Fitting an antibody to a site of mixed hydrophobic and charged character

A surface that mixes exposed hydrocarbon with charged side chains poses an awkward problem: a binder has to bury the former without stranding the latter away from water. This site, on a bacterial 3-hydroxyacyl-CoA dehydrogenase family protein, set isoleucines, leucines and a methionine alongside lysines, arginines and an aspartate. The binder was an antibody Fv.

Target sequence: IPVRKEKAGYVLDSLLVPLLNAAADLAAGGYAEPEDVDKVWRIATGAPMGPFQIYDIIRLNTPYNILSHGDEHAQSLAAWLKENYIDKGRLGIASGEGFYSYKPSAD

Starting Fv: VH: EVQLQQSGTVLARPGASVKMSCEASGYTFTGHSIHWLKKRPGQGLEWIGTIDPYDGDTSYNQRFKGKAKLTAVTSTSTAYMELSSLTNEDSAVYYCTRGTLIVDWFEFIDYWGQGTTLTVSS VL: DIQMTQTTSSLSASLGDRVTISCRASQDIEHQLTWYQQKPDGTVKLLIYYSVIRASGVPSRFSGSGSGTDYSLTISNLEQEDVANYFCQQDYDLPWTFGGGTKLEIK

Co-folded model of the target and the binder:
Amino acid sequence: IPVRKEKAGYVLDSLLVPLLNAAADLAAGGYAEPEDVDKVWRIATGAPMGPFQIYDIIRLNTPYNILSHGDEHAQSLAAWLKENYIDKGRLGIASGEGFYSYKPSAD
Amino acid sequence: EVQLQQSGTVLARPGASVKMSCEASGYTFTGHSIHWLKKRPGQGLEWIGTIDPYDGDTSYNQRFKGKAKLTAVTSTSTAYMELSSLTNEDSAVYYCTRGTLIVDWFEFIDYWGQGTTLTVSS
Amino acid sequence: DIQMTQTTSSLSASLGDRVTISCRASQDIEHQLTWYQQKPDGTVKLLIYYSVIRASGVPSRFSGSGSGTDYSLTISNLEQEDVANYFCQQDYDLPWTFGGGTKLEIK
């Protein structure tokens, strides 16, 4: 079977989507900030990156598109991503900013 | 603390074979790939290939197929590279490195061994 | 194979300076660019991966930038410990390929 053209979409469909959705639920529900979720994940698992760092690599548009075609809860998460990040141009590393900033420090 | 400890300096004659080692510690050996690199004086680094210690799966730079053979022994957390039919072009410093996979299409090297120097002379 | 070029082979600067080291790929590598530091004793350390992400323990005066084919490593507020060879690597496509390095000296 041919691999989908969009690399990040394939990984999200197969391996990471549940993790990223759970992380977004915590942040959208106000239970934790993205930076704190990522910190806890790295400390607890030893992983090099947390879920929101991964969002920034794969671009927020990818999980948004998947979620916007899901059930009512998925669509509420899509709206949260859109309103708080995507509509503000915070799409991830490629846009210079996502859940984190990737712009060089000004001197 | 992640460490990759490589075997010592090797002196070899043309036509021989050498097997060098890379002993990993401080992490779960089967959870990360091992990549091997070649550095000749005055030249840039070359990627030789990679091994997944979990199942022994390998991938080689076409330039090193038939020259290099990568293996791993999980019980001792050690990766090996064998170089065959040595020539003076094989004289170099060889590094083992640890790869970390983030998603299917993105992997990067995060830790380096100290290098093994191979000198091939007649 | 993707060719990686660092046109500056050596660079001399003063303590406290800001320096920028360039790396160019022969094709678009979509931010999959890694920077390494090799100290005079031969040890090699990861500095930056995915063009902009600092590795754990790397001081904030190191930053990466760029996109497409052109990438840079910037070192602010130079310190004596920054004397090293800096080289880039693309991890976009196999075989992975490396820049020739830029040696930084403090005068």

All structures and binding outcomes here were computed, and none was measured. H: and L: mark the antibody's heavy and light chains, target residues carry no prefix, and numbering runs sequentially along each chain. Each design was compared with the baseline, the best design up to that point, initially the starting Fv.

The first design was H:W105F+H:F106N+L:Y50S. In CDR-H3, H:W105 had rested against I57 and I58, and H:F106 against I57; L:Y50, in CDR-L2, had touched I57 and I93. Predicted affinity fell sharply, and no reliable binding pose emerged. Shrinking or removing the rings around I57 probably took away too much hydrophobic cover, though no single swap could be blamed.

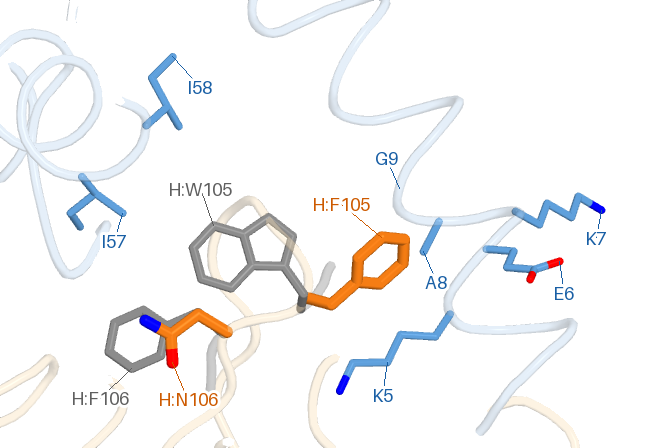
H:W105F+H:F106N near target I57 and I58, with old side chains gray, new ones orange and target residues blue, as in all the close-ups. Here and below, any dashes link polar atoms that lie close in one sampled model; the text follows the consensus of the predictions, so the two can differ.

H:I102Y+H:D104S+L:Y50L changed the isoleucine against M49, a CDR-H3 aspartate with no steady partner, and the tyrosine on I57 and I93. It came out far behind in the prediction. The complex could not be modelled with confidence, so crowding near M49 and loss of the light-chain ring remained only possibilities.

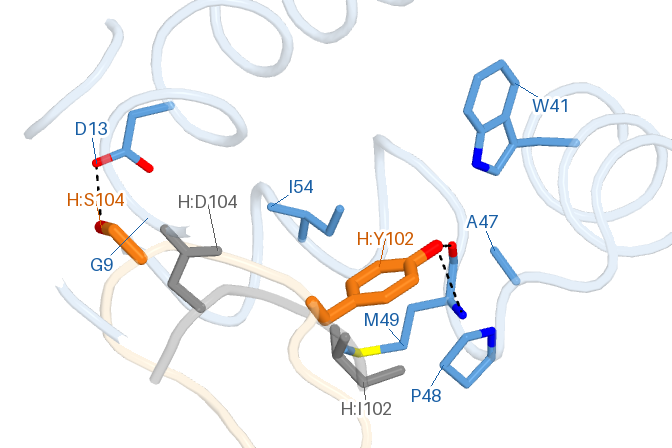
H:I102Y+H:D104S with target G9, D13, M49 and I54.

In H:I102K+L:Y49W+L:Y50L, H:I102 and the framework residue L:Y49 had both touched M49, while L:Y50 had met I57 and I93. The set was predicted to be strongly deleterious, again leaving the pose unresolved. A charge and a bulkier ring may both have been poor neighbours for the methionine.

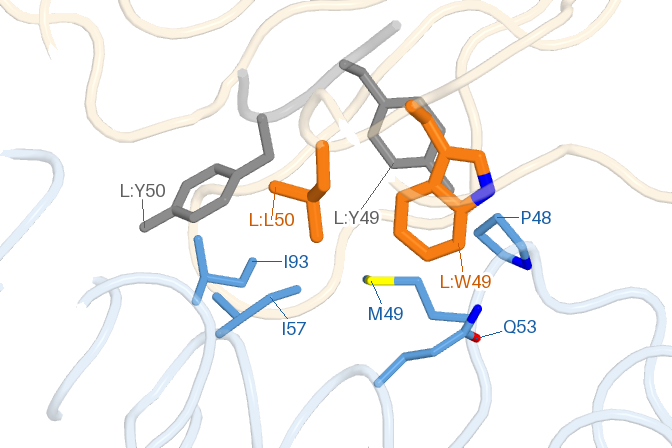
L:Y50L+L:Y49W beside target P48, M49, I57 and I93.

L:V52T altered only a CDR-L2 valine lying against I93 and Y102. Predicted affinity dropped steeply, and the Fv had no dependable placement. Threonine has nearly valine's shape but trades a methyl for a hydroxyl, which suggested that this spot tolerated polarity poorly.

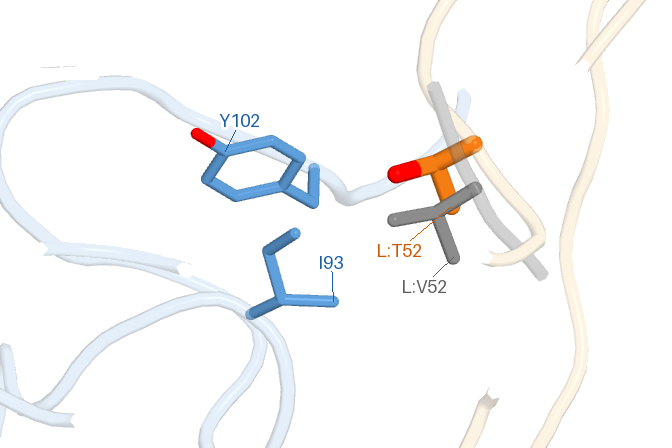
L:V52T next to target I93 and Y102.

L:H31F replaced the CDR-L1 histidine that touched A94. The swap was predicted to be neutral. Phenylalanine kept the contact, and apparently either ring could cover so small a partner.

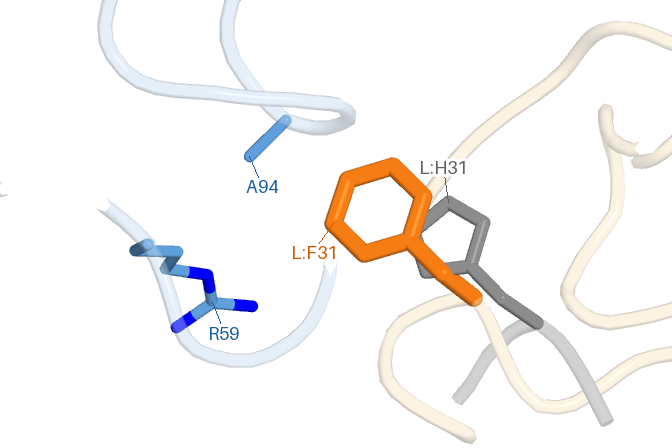
L:H31F with target R59 and A94.

H:D104P+L:Y50L+L:I53K took the unpartnered aspartate together with two CDR-L2 residues that both lay on I57 and I93. The design finished well behind in the prediction, without a credible pose. Lysine among those isoleucines was a plausible cause, but its effect was inseparable from the lost tyrosine and the added proline.

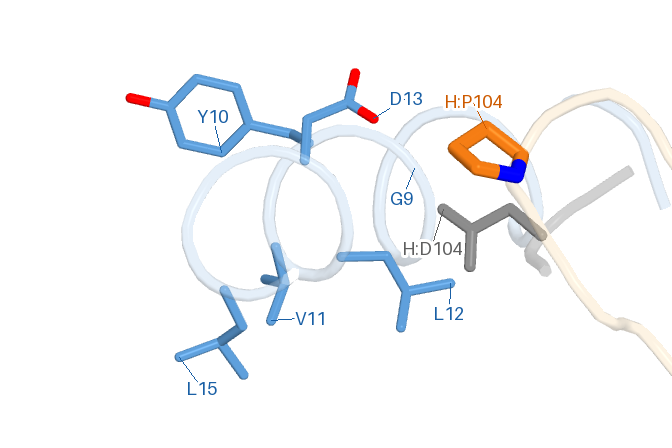
H:D104P beside target residues G9 to D13 and L15.

H:D52E+H:D104S+L:E30D changed acidic residues in CDR-H2, CDR-H3 and CDR-L1, none of which had a steady target contact. Predicted affinity rose, and all three swaps entered the baseline. H:S104 sat against G9 and hydrogen-bonded to D13, partly through backbone, while H:L101 gained L12 and H:V103 gained L16. H:E52 and L:D30 had no steady partners in this model. Removing a negative charge near D13 may have let the loop settle, although the serine was never tested alone.

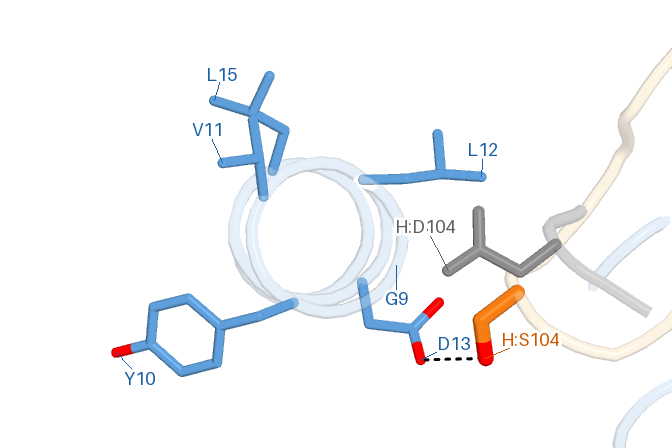
H:D104S beside target G9, L12 and D13.

H:T50D put an acid in place of a CDR-H2 threonine that had made no consistent contact. It came out ahead in the prediction and was carried forward. The aspartate formed a salt bridge with K5, the likely source of the gain, since a carboxylate could complement the lysine's charge as threonine could not.

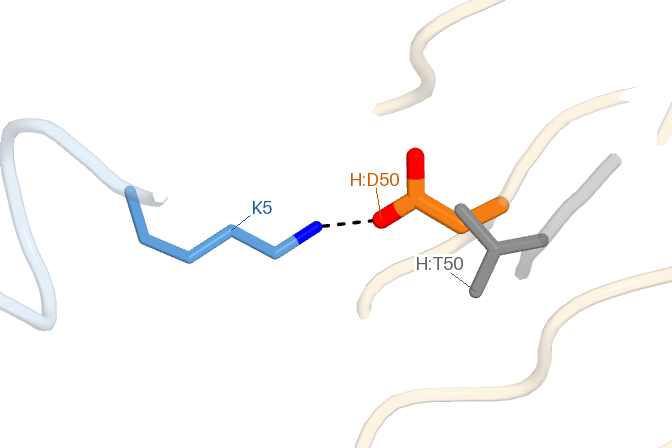
H:T50D and target K5.

H:W105L+L:Q32K+L:Y92F changed the tryptophan on I57 and I58, plus CDR-L1 and CDR-L3 residues that had no steady hold on the target. The combination was predicted to be severely deleterious, and no trustworthy pose was found. Leucine may have been too small to replace the indole, though the other swaps could have contributed.

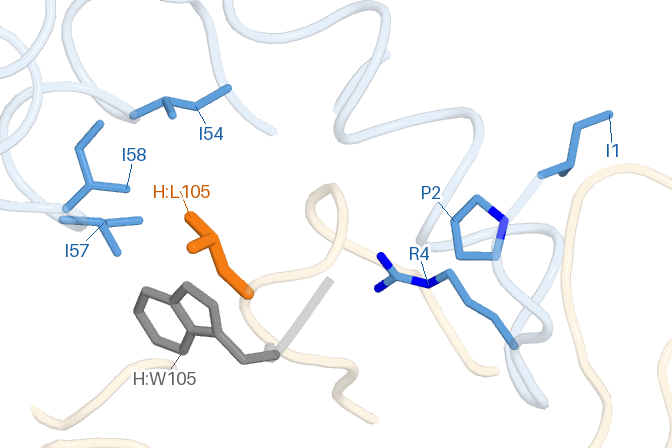
H:W105L among target I1, I54, I57 and I58.

H:D55V removed a CDR-H2 aspartate that had no regular partner in this baseline. Predicted affinity held level. Valine found no partner either, consistent with a position at the margin of the interface.

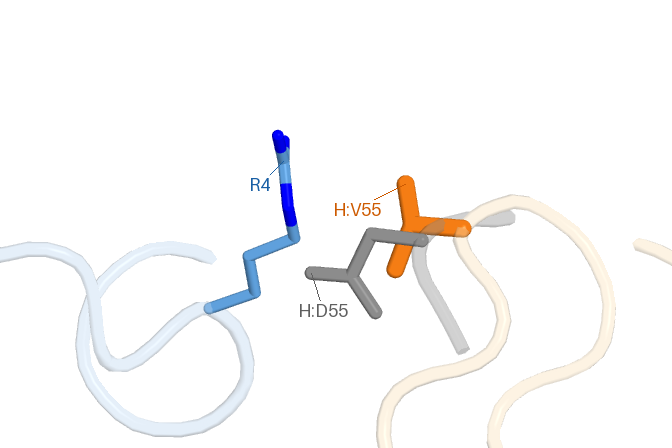
H:D55V with target R4.

L:Y49V shrank the framework tyrosine, which by then only grazed P48 and M49. The swap was predicted to be beneficial and joined the baseline. Valine nestled against M49, H:T100 and H:F108 gained contact with P48, and H:E107 formed a salt bridge with K5. The smaller side chain probably made room for CDR-H3 to sit closer.

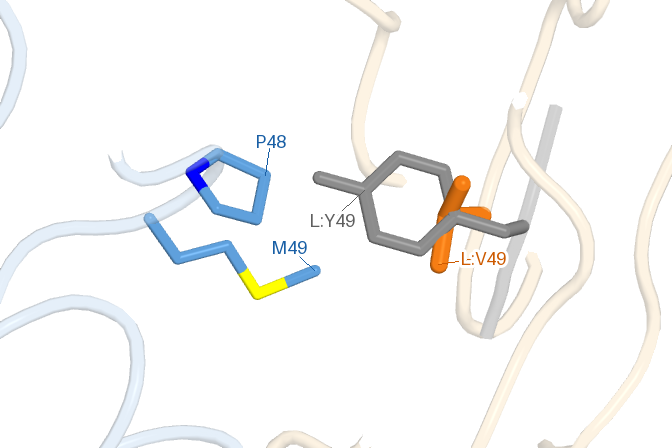
L:Y49V beside target P48 and M49.

H:D55V was then tried on the new baseline, where the aspartate formed a salt bridge with K7. It came out neither ahead nor behind in the prediction. Valine made no steady contact, and the bridge from H:E52 to K5 also disappeared. These ion pairs may have been worth little more than the hydration they displaced.

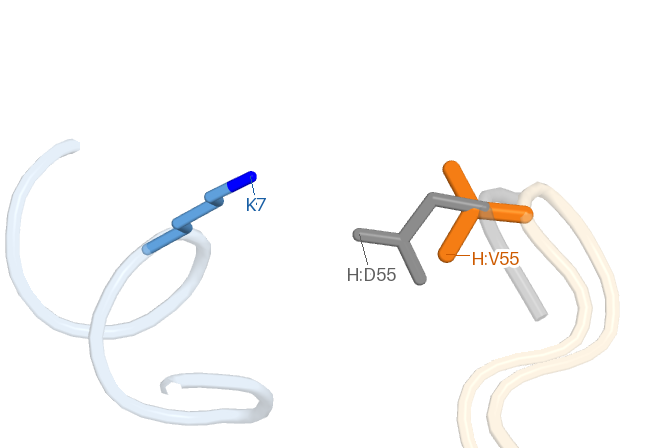
H:D55V with target K7.

H:E107D+L:Y50I+L:V52M altered the CDR-H3 glutamate paired with K5, the tyrosine on I57 and I93, and the valine on I93 and Y102. Predicted affinity fell a long way. The shorter acid switched to R4, both light-chain replacements kept their partners, and L:I53 gained Y102. However, H:F108 and L:V49 lost M49, and H:E52 lost K5. Reshaping CDR-L2 or shortening the acid may have shifted the Fv off the methionine.

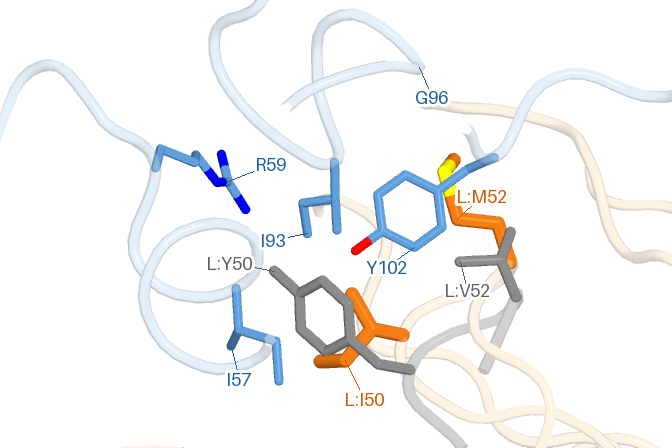
L:Y50I+L:V52M with target I57, I93 and Y102.

H:T100N exchanged the CDR-H3 threonine resting on P48. The predicted effect was neutral. Asparagine only brushed the proline, suggesting that this contact contributed little.

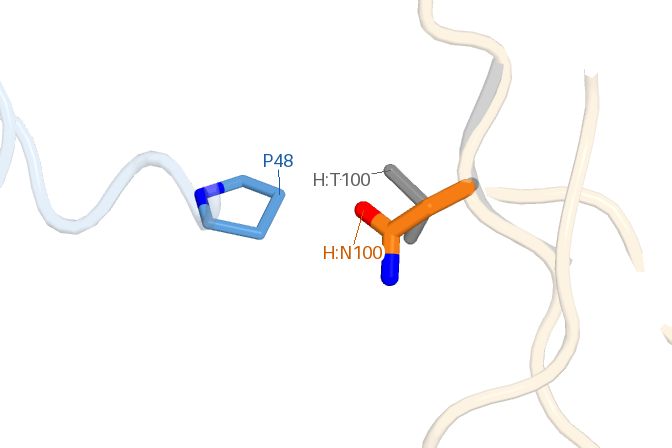
H:T100N beside target P48.

In H:S104H+L:Y50F+L:D91F, the serine had touched G9 and hydrogen-bonded to D13 and the R4 backbone. The tyrosine had covered I57 and I93, and the CDR-L3 aspartate had lacked a steady partner. This design came out far behind in the prediction. Histidine held D13 but lost R4 and G9, L:F50 kept the tyrosine's contacts, and L:F91 found none. H:I102 also left I54, and H:W105 left I57 and I58. Added bulk may have levered CDR-H3 off those isoleucines, though which swap did so was unclear.

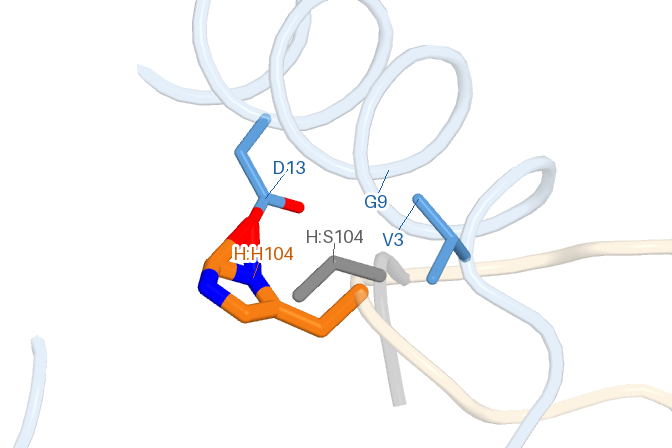
H:S104H with target V3, G9 and D13.

H:S104P+H:F108I+L:H31Y changed the same hydrogen-bonding serine, the CDR-H3 phenylalanine on P48 and M49, and the histidine then touching I93 and A94. Predicted affinity was essentially unchanged. Proline lay against G9 and D13 without the hydrogen bonds, isoleucine kept only P48, and tyrosine retained the histidine's partners. Elsewhere, L:R18 formed a salt bridge with target D107 and L:S56 a hydrogen bond with R42. Those gains may have offset the losses, or being compact and uncharged may have mattered more at H:104 than hydrogen bonding.

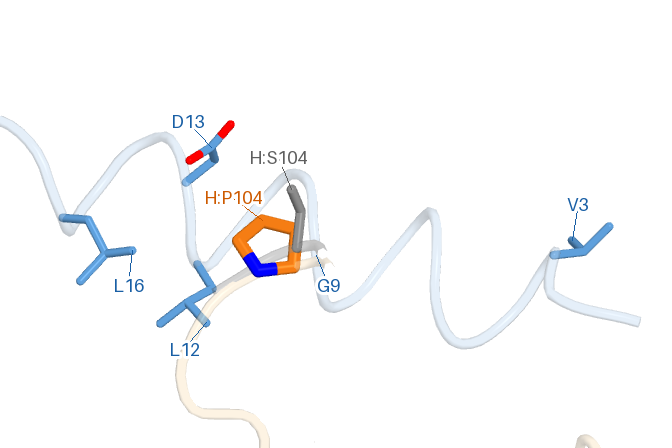
H:S104P near target G9, L12, D13 and L16.

H:Y54F+L:D30F+L:I53L involved a CDR-H2 tyrosine that skimmed K7 and A8, an aspartate by then paired with R59, and an isoleucine on M49, I57 and I93. Together they were predicted to be neutral. H:F54 leaned on K7 and leucine preserved the hydrophobic contacts, while L:F30 had no steady partner and the bridges to R59 and from H:E52 to K5 were lost. Keeping the nonpolar surface covered seemed to count for more than those ion pairs.

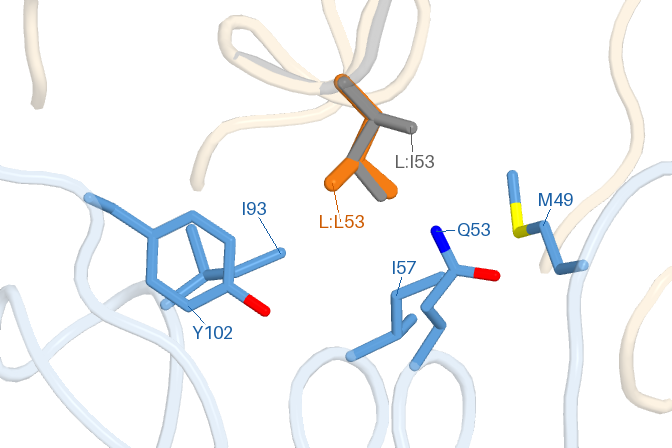
L:I53L among target M49, I57, I93 and Y102.

The best design overall was H:T50D+H:D52E+H:D104S+L:E30D+L:Y49V. It came out far ahead of the starting Fv in the prediction, with a confidently modelled interface.

Final Fv: VH: EVQLQQSGTVLARPGASVKMSCEASGYTFTGHSIHWLKKRPGQGLEWIGDIEPYDGDTSYNQRFKGKAKLTAVTSTSTAYMELSSLTNEDSAVYYCTRGTLIVSWFEFIDYWGQGTTLTVSS VL: DIQMTQTTSSLSASLGDRVTISCRASQDIDHQLTWYQQKPDGTVKLLIVYSVIRASGVPSRFSGSGSGTDYSLTISNLEQEDVANYFCQQDYDLPWTFGGGTKLEIK

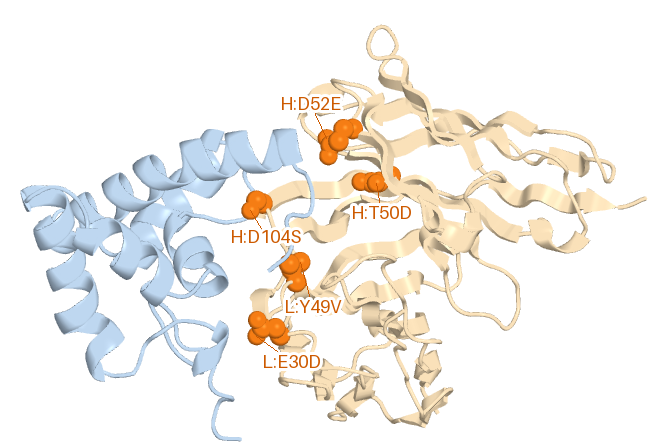
The whole final complex, with the target pale blue, the Fv pale orange and side chains that differ from the start as orange spheres.

The predictions favored broad hydrophobic cover of I57, I58 and I93, supplied by the rings of H:W105, H:F106 and L:Y50 and by aliphatic side chains at L:52 and L:53. Every design that changed H:W105 or L:Y50 fell far behind in the prediction, although always with other swaps present. Around M49 the models favored a small nonpolar residue at L:49 alongside H:I102, with H:L101 and H:V103 reaching L12 and L16. They also favored a compact, uncharged residue at H:104 beside G9 and D13, and an acid at H:50 facing K5. H:55, H:100 and L:31 accepted the replacements tried, and the bridges to K7 and R59 appeared dispensable. The clearest thing to avoid was a hydroxyl at L:52; less certainly, the predictions disfavored lysine on the hydrophobic surface, smaller side chains around I57, and added bulk at H:102, H:104 or L:49.